User: The target is a rhodanese-like domain-containing protein from Verrucomicrobiales, possibly one domain of it, and the binder is an 80-residue minibinder.
Target sequence: MKIIALLLSPLLVTLPVKAEPGKTKTGAIVHLNAREAAQLLIDKDEKKRPLIIDIRTSAEFREGHLEGARQIDFLEDDFSAKIRKLDRTRAYLIHCRSGGRSSHSLALWKKLGFKKVYHLDGGILAWEKARQPVIISKPR
Starting binder sequence: DLLFRRVLKGFHGIAQEVRKRLERRKGGNYTLEDVRKEVEKDPELQEKLRKQWKKVVGPDADETIEELIEVFVQAVDIML

Predicted starting complex, target first:
């Protein structure tokens, strides 16, 4: 099979995943628009505030990012390993530039059984369009 | 999954270059067809695509430039 056929195949589209019956806690994916994400990040109950994971490149992150975000580059080989090391009992808000990379990553977050994963639909572009604040990090 | 992300990484710089050209010319109103046309018109972009493809897949990769452009155009929607 040509490598191109693998990359263009419908397998890039998520396969249906049927939950099996059981008494297990499973991760939940919750999609948020920028306004909803902003409200969640300032919730009076600090335990409800997710940790922000920005999965863009380092260069993109340095140009501007959400305050408090941790950067884990989706395009690097070690992405999956770094996600595996996260505390799965914590809530996370994940995003990229426009939502494409972060949407593609959702299969990994689900597979690893994260308790709560919020997806910022439309990424930092939607965040900025909603006039939400970003900060600029200087090179180290 | 790893191969897919490596292809996206290899194409990301080229995608950013094309995005910047189209934003300068058309603002935010460009389409994936505009992306395709930009690469189809530019032999240097096509050579960059082929170099990145061989770097990720291997020096014996024999995909046509039309096939590489198709992968690139579809990947832009994910990368950008």
């Amino acid at each position: 099979m040509k490598i191109i056929a693998l990359l263009l195949s419908p397998l890039l589209v998520t396969l249906p995943v049927k939950a099996e019956p059981g008494k297990t806690k499973t991760g939940a994916i919750v999609h948020l628009n920028a306004r909803e994400a902003a409200q969640l990040l300032i919730d009076k109950d600090e335990k409800k505030r997710p940790l922000i994971i920005d999965i863009r490149t380092s260069a993109e992150f340095r140009e501007g990012h959400l305050e408090g975000a941790r950067q884990i580059d989706f395009l690097e080989d070690d992405f999956s390993a770094k996600i595996r090391k996260l505390d799965r009992t914590r809530a996370y808000l994940i995003h990229c530039r426009s939502g494409g990379r972060s949407s593609h990553s959702l299969a990994l977050w689900k597979k690893l059984g994260f308790k709560k994963v919020y997806h910022l639909d439309g990424g930092i572009l939607a965040w900025e369009k909603a006039r939400q604040p970003v900060i600029i990090s200087k090179p180290r | 999954d790893l191969l897919f992300r490596r292809v996206l990484k290899g194409f990301h710089g080229i995608a950013q270059e094309v995005r910047k050209r189209l934003e300068r010319r058309k603002g935010g109103n460009y389409t994936l067809e505009d992306v395709r046309k930009e690469v189809e018109k530019d032999p240097e972009l096509q050579e960059k695509l082929r170099k990145q493809w061989k770097k990720v897949v291997g020096p014996d990769a024999d995909e046509t430039i039309e096939e590489l452009i198709e992968v690139f155009v579809q990947a832009v929607d994910i990368m950008l």
Where does the binder sit, and what does it touch?

Advisor: Structures and binding effects here are all predictions; none of them has been measured. The site has three parts. The first is a greasy helix near the target's N-terminus, with I3, I4, L7 and L8. Binder helices 3 and 4 cover it, through W53, V57, E67 and V71. The second is the target stretch F74 to D77, greasy at first and then acidic. Binder helix 1 lies there: R5 and L8 meet F74 and L75, while K9 and R6 form salt bridges with E76 and D77. The third is a basic patch around target R97 and R101, met by the end of binder helix 4 and by E23 of helix 1, which pairs with R97.

User: Start with M79→L, near the end of binder helix 4. M79 makes a backbone H-bond to target R101, and its side chain has no steady contact. Does the swap retain, exceed or fall short of the starting design's binding?

Advisor: It exceeds it, by a large predicted margin, so L79 is carried forward in the current lead. The backbone H-bond to target R101 stays, and the new side chain now rests against target L75. R5 also gains an H-bond to the backbone of target F74. A likely reason is that compact, greasy leucine suits L75 better than the longer, floppier methionine.

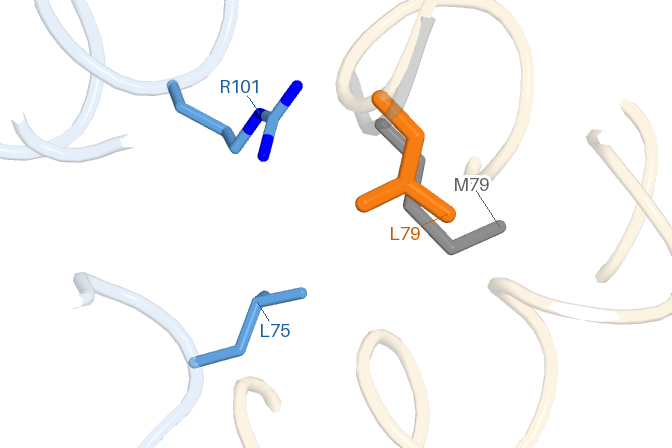
Close-up of M79→L, old side chain gray, new one orange, and target residues L75 and R101 blue. Dashes in these pictures mark polar contacts in a single prediction; the discussion ignores those that don't recur across predictions.

User: Next is E63→F, in the loop before binder helix 4. E63 lies against target I4. Is this one I'd regret ordering, binding-wise?

Advisor: Not really; predicted binding is about the same, and the current lead stands. F63 still lies against target I4, and neighbouring binder residues pick up contacts with target K2, I4 and L8. The extra contact brings no predicted gain, perhaps because this loop position contributes little either way.

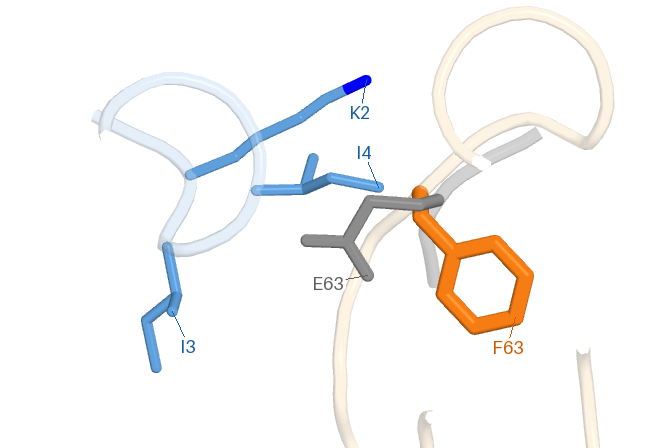
Close-up of E63→F with target residues K2, I3 and I4.

User: Now R6→K in binder helix 1. R6 holds a salt bridge with target D77. Is the swap favourable for binding the target?

Advisor: No, it is predicted to be unfavourable, and R6 stays. K6 keeps the positive charge but makes only slight contact with target D77. Binder L2 also comes away from D77, and V57 from target I3. Arginine's larger charged group probably holds the acid better than lysine's.

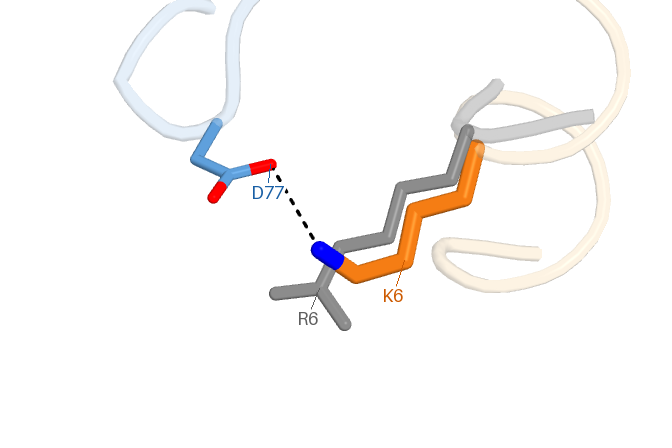
Close-up of R6→K with target residue D77.

User: Take a triple swap, L2→V + W53→R + D62→N. L2 in helix 1 sits on target D77, W53 in helix 3 covers target I4 and L7, and loop residue D62 just grazes target K2. If we introduce all three, should the binder improve?

Advisor: No, expect a decline; the current lead is unchanged. The whole predicted pose shifts. V2 hardly meets target D77, while R53 and N62 have no steady contact with the target. R5 loses its H-bond to the backbone of target E76, and V57 and E63 let go of I3 and I4. Swapping a large aromatic for a charged side chain beside greasy I4 and L7 is a plausible cause, but the three changes can't be separated.

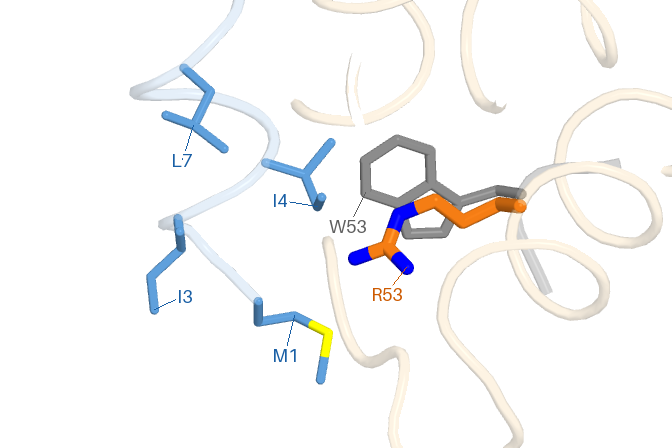
Close-up of W53→R with target residues M1, I3, I4 and L7.

User: Back to the loop with E63→D, where E63 lies against target I4. What does this swap do to the interaction?

Advisor: Nothing notable; the interaction is predicted to hold, and E63 stays in the current lead. D63 still touches target I4. The acid is one carbon shorter with the same charge, so a small effect is unsurprising.

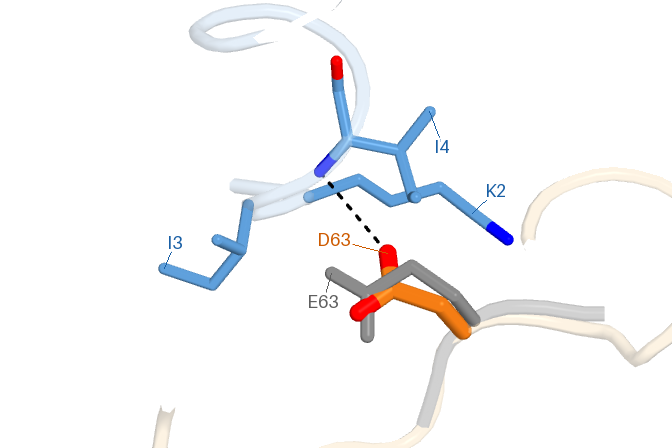
Close-up of E63→D with target residues K2, I3 and I4.

User: Another triple: R19→F + E67→I + L80→Q. R19 in helix 1 sits close to target R97, like charge near like. E67 in helix 4 pairs with target K2 and touches I4. L80, at the chain's end, makes backbone H-bonds to target R97 and S98. Is the binder improved?

Advisor: It appears not; predicted binding worsens greatly, and none of the three is kept. F19 now lies on target R97, which removes the clash of charges, and I67 still touches I4 but can no longer pair with K2. Q80 keeps the backbone H-bond to S98, loses the one to R97 and gains one with the backbone of G100. Further off, R5 loses its H-bond to the backbone of E76, and V71 leaves I4. The lost salt bridge may contribute, but this round can't say which swap does the damage.

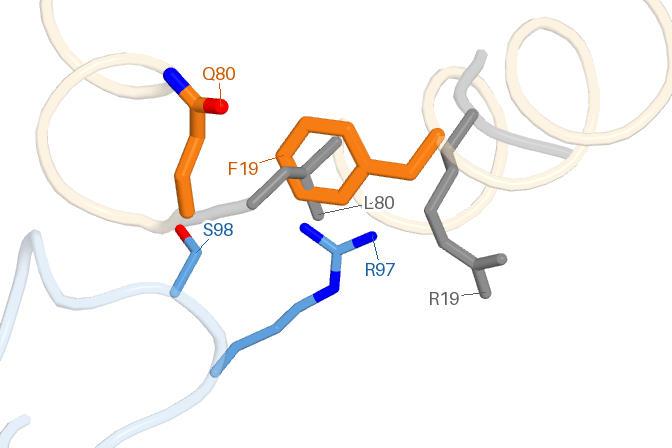
Close-up of L80→Q and R19→F with target residues R97 and S98.

User: Q74→R, in binder helix 4. Q74 only grazes target L8. Does the swap retain, exceed or fall short of the current lead's binding?

Advisor: It retains it, by prediction, and Q74 stays. R74 reaches further: its side chain H-bonds to the backbone of target L8 and lies along L8 and V13. That looks like a richer contact, yet binding is not expected to change. Perhaps placing a charge beside greasy residues costs about what the new contacts return.

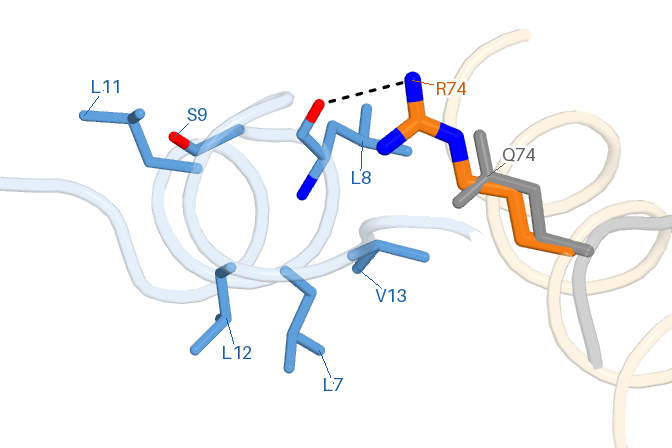
Close-up of Q74→R with target residues L7, L8, S9, L11, L12 and V13.

User: H12→Y, in binder helix 1. H12 sits on target L75. Would I regret ordering it?

Advisor: No, it is predicted to improve binding, and Y12 joins L79 in the current lead. Y12 keeps its place on target L75, adds contact with T57 and forms an H-bond to E60. Nearby, R5 gains an H-bond to target S80, Q74 settles on L8 and L79 now touches R101. Tyrosine's larger ring, with a hydroxyl to offer, probably lets it cover greasy and polar neighbours together.

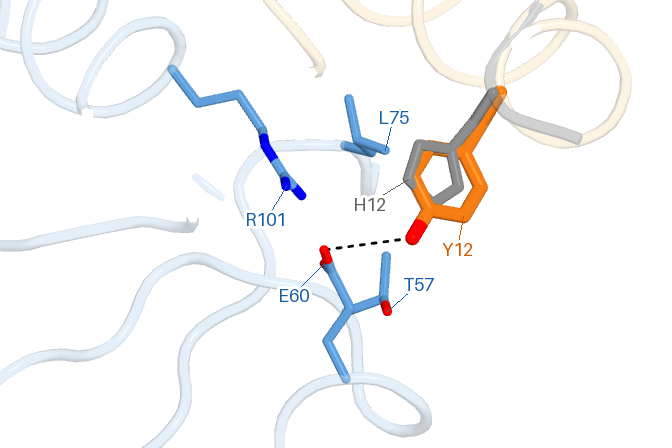
Close-up of H12→Y with target residues T57, E60, L75 and R101.

User: Consider R5→L + R6→K + L79→F. R5 in helix 1 lies on target F74 and H-bonds to S80 and to the backbones of F74 and E76. R6 pairs with target D77. L79 in helix 4 touches L75 and R101 and makes a backbone H-bond to R101. Is this combination favourable?

Advisor: No, it is strongly unfavourable by prediction, and the current lead keeps all three residues. The predicted complex is too uncertain to read new contacts from. R6→K alone already looks harmful, but how the rest of the loss divides can't be told from this round.

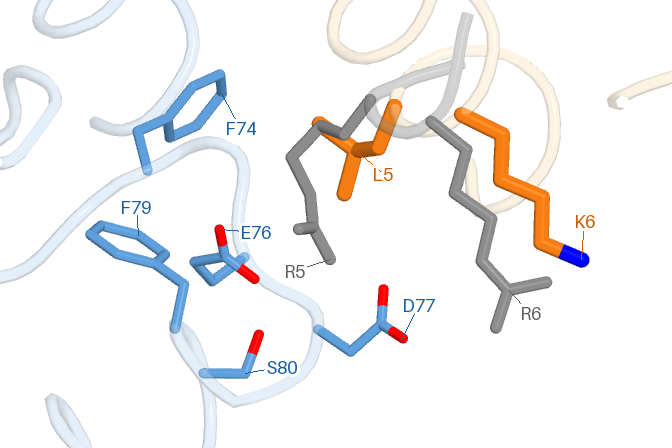
Close-up of R5→L and R6→K with target residues F74, E76, D77, F79 and S80.

User: R6→K again by itself, now that the current lead carries Y12. R6 still pairs with target D77. Should we expect the binder to improve?

Advisor: No, expect a decline, as in the earlier background; R6 stays. K6 again makes only slight contact with target D77. L2 leaves D77 and L8 leaves L75, though I78 gains contact with H104. The same inference fits both tests: a positive charge alone is not enough here, and arginine's broader group appears to matter.

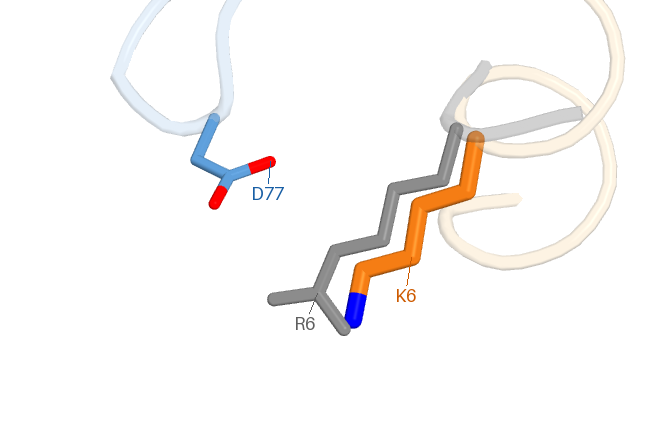
Close-up of R6→K with target residue D77.

User: V57→L in binder helix 3, where V57 touches target I3. What does it do to the interaction?

Advisor: Nothing notable; predicted binding holds, and V57 stays for now. L57 touches I3 just as valine did. Both side chains are greasy and similar in size, so either seems to suit this neighbour.

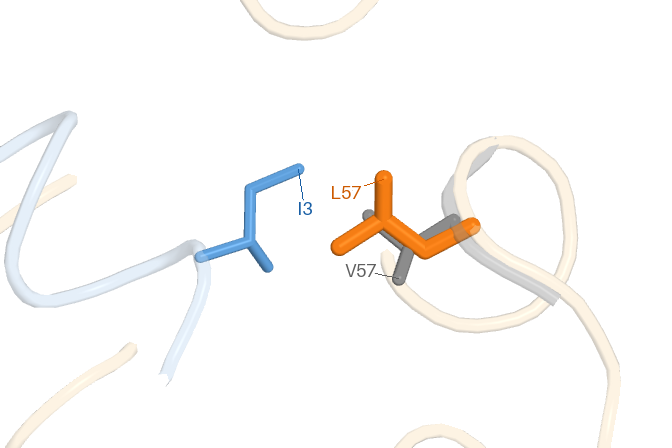
Close-up of V57→L with target residue I3.

User: Now Q16→E + V57→L + Q74→M. Q16 in helix 1 has no steady contact with the target, V57 touches I3, and Q74 in helix 4 touches L8. Is the binder improved?

Advisor: It appears so; binding is predicted to be better, and all three swaps enter the current lead. The contacts hardly explain it. E16 still has no steady contact, L57 stays on target I3 and M74 stays on L8. I78 gains H104, but F4 loses L7 and R5 loses its H-bond to S80. V57→L did nothing notable alone, so the gain may lie with Q16→E, Q74→M or the combination. Greasy methionine beside greasy L8 is a reasonable guess, not an isolated result.

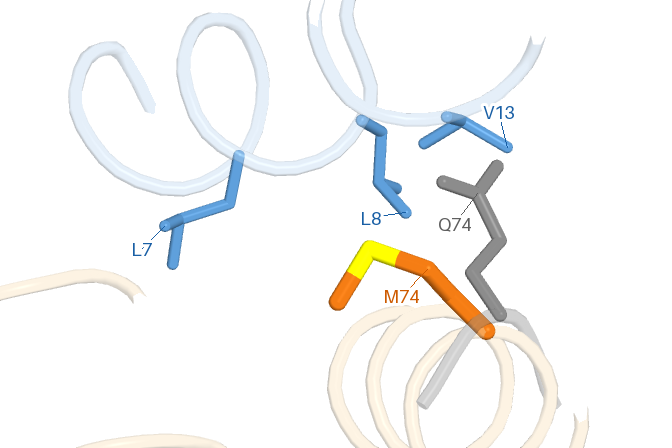
Close-up of Q74→M with target residues L7, L8 and V13.

User: One more at the loop: E63→V, where E63 touches target I4. Does it retain, exceed or fall short of the current lead's binding?

Advisor: It retains it, by prediction, and E63 stays. V63 has no steady contact with the target, while R5 picks up F79. Losing the I4 contact without a penalty suggests that this position carries little of the binding.

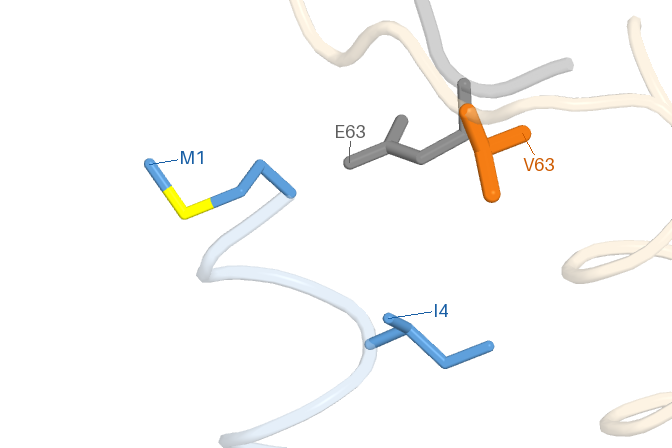
Close-up of E63→V with target residues M1 and I4.

User: L8→N, in binder helix 1. L8 sits on target L75. Is it one to regret, binding-wise?

Advisor: Probably; predicted binding gets worse, so L8 stays. N8 makes only slight contact with target L75. F4 regains L7, but I78 loses H104. A polar side chain is likely a poor partner for greasy L75.

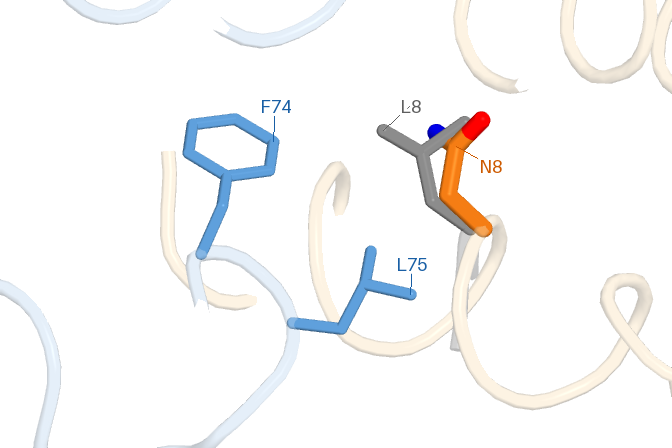
Close-up of L8→N with target residues F74 and L75.

User: R5→I, in the same helix. R5 lies on target F74 and H-bonds to the backbones of F74 and E76. Is the swap favourable?

Advisor: No, unfavourable; predicted binding worsens, and R5 stays. I5 touches both F74 and L75, but isoleucine's side chain can't form H-bonds, so both of those are gone. L2 also leaves D77. The added greasy contact apparently doesn't repay the lost polar ones.

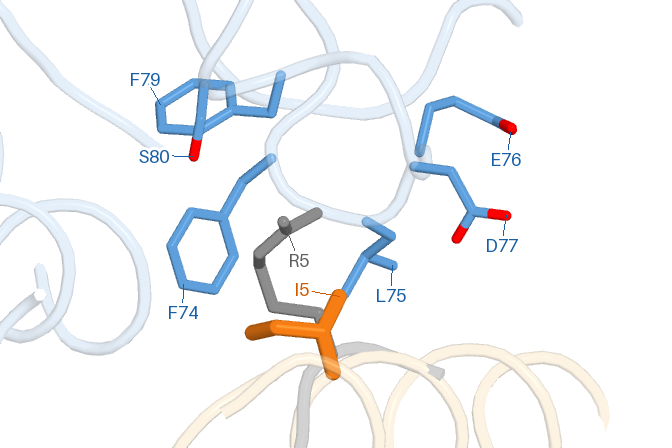
Close-up of R5→I with target residues F74, L75, E76, D77, F79 and S80.

User: L79→F alone, in binder helix 4. L79 touches target L75 and R101 and makes a backbone H-bond to R101. If we introduce it, should the binder improve?

Advisor: No, expect a large decline; L79 stays. F79 still touches L75 and R101, and F4 even gains L7, but the backbone H-bond to R101 is no longer seen. The bulkier ring may sit less comfortably in this spot. This swap is harmful by itself, so it could account for much of the loss in the earlier triple with R5→L and R6→K.

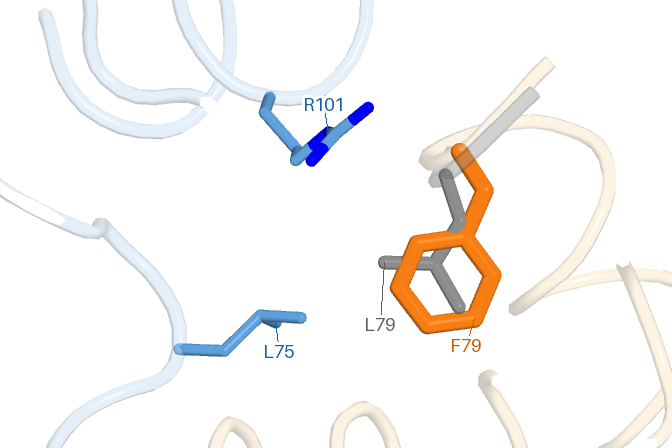
Close-up of L79→F with target residues L75 and R101.

User: E70→A, in binder helix 4. E70 just grazes target L8. What does the swap do to the interaction?

Advisor: Nothing notable; predicted binding holds, and E70 stays. A70 grazes L8 to much the same degree. With so little contact before or after, there is little to gain or lose.

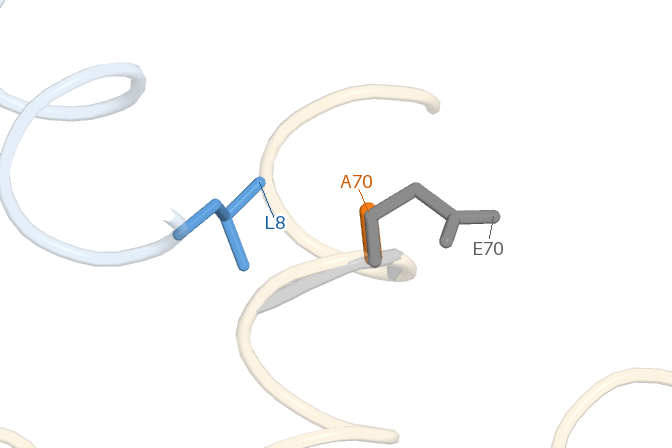
Close-up of E70→A with target residue L8.

User: K9→I, in binder helix 1. K9 touches target L75 and forms a salt bridge with E76. Is the binder improved?

Advisor: It appears not; predicted binding worsens greatly, and K9 stays. I9 still touches L75, but it has no charge to pair with E76. The disturbance spreads: R6 loses its salt bridge with D77, L2 leaves D77, and L8 moves from L75 to F74. Losing positive charge opposite two acids is the likely cause.

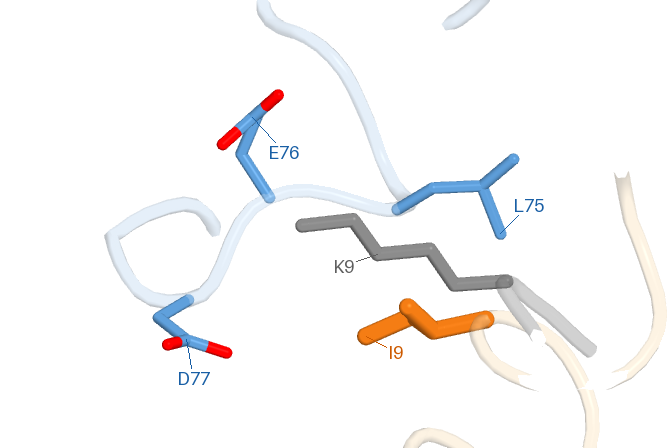
Close-up of K9→I with target residues L75, E76 and D77.

User: Which design leads after all of these, and how does it differ from the start?

Advisor: The lead is the starting design with M79→L, H12→Y, Q16→E, V57→L and Q74→M. It is predicted to bind far better than the start, and its modelled interface is confident.
Final binder sequence: DLLFRRVLKGFYGIAEEVRKRLERRKGGNYTLEDVRKEVEKDPELQEKLRKQWKKVLGPDADETIEELIEVFVMAVDILL

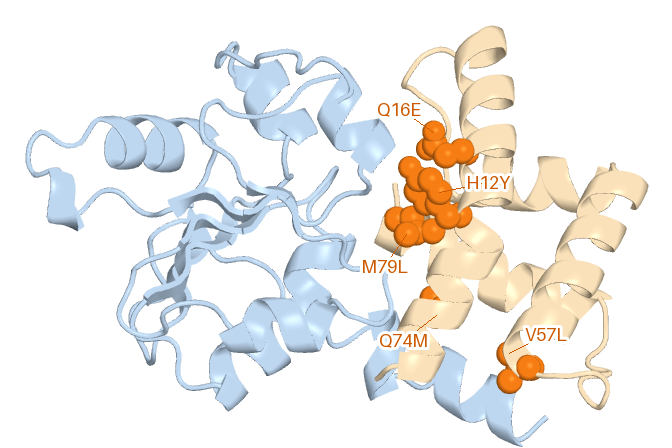
The whole final complex, target pale blue and binder pale orange, with the side chains that differ from the start as orange spheres.

User: So what does this target want from a binder?

Advisor: The predictions favor a helix 1 that matches the target's F74 to D77 stretch residue by residue. Position 6 wants arginine for D77, since lysine falls short in both tests. Position 9 wants a positive charge for E76; greasy isoleucine is much worse. Position 5 wants a side chain that can H-bond to the backbones of F74 and E76 while lying on F74, as arginine does. Position 8 wants a greasy residue against L75, not a polar one. Position 12 favors tyrosine over histidine, for its contact with T57 and L75; its H-bond to E60 is not steady in the final model.

At the end of helix 4, position 79 favors leucine: methionine is predicted to be weaker, and phenylalanine much weaker. Against the greasy N-terminal helix, valine and leucine serve equally at 57, and methionine at 74 is promising but unproven alone. W53 is probably worth keeping on I4 and L7, and R19, E67 and L80 are best left alone, though the evidence on all four comes only from combined swaps.

Positions 63 and 70 tolerate change, so they are poor places to look for gains. What the predictions advise against is giving up positive charge opposite E76 and D77, putting polar groups against L75, adding bulk at 79, and assuming that more contacts mean better binding.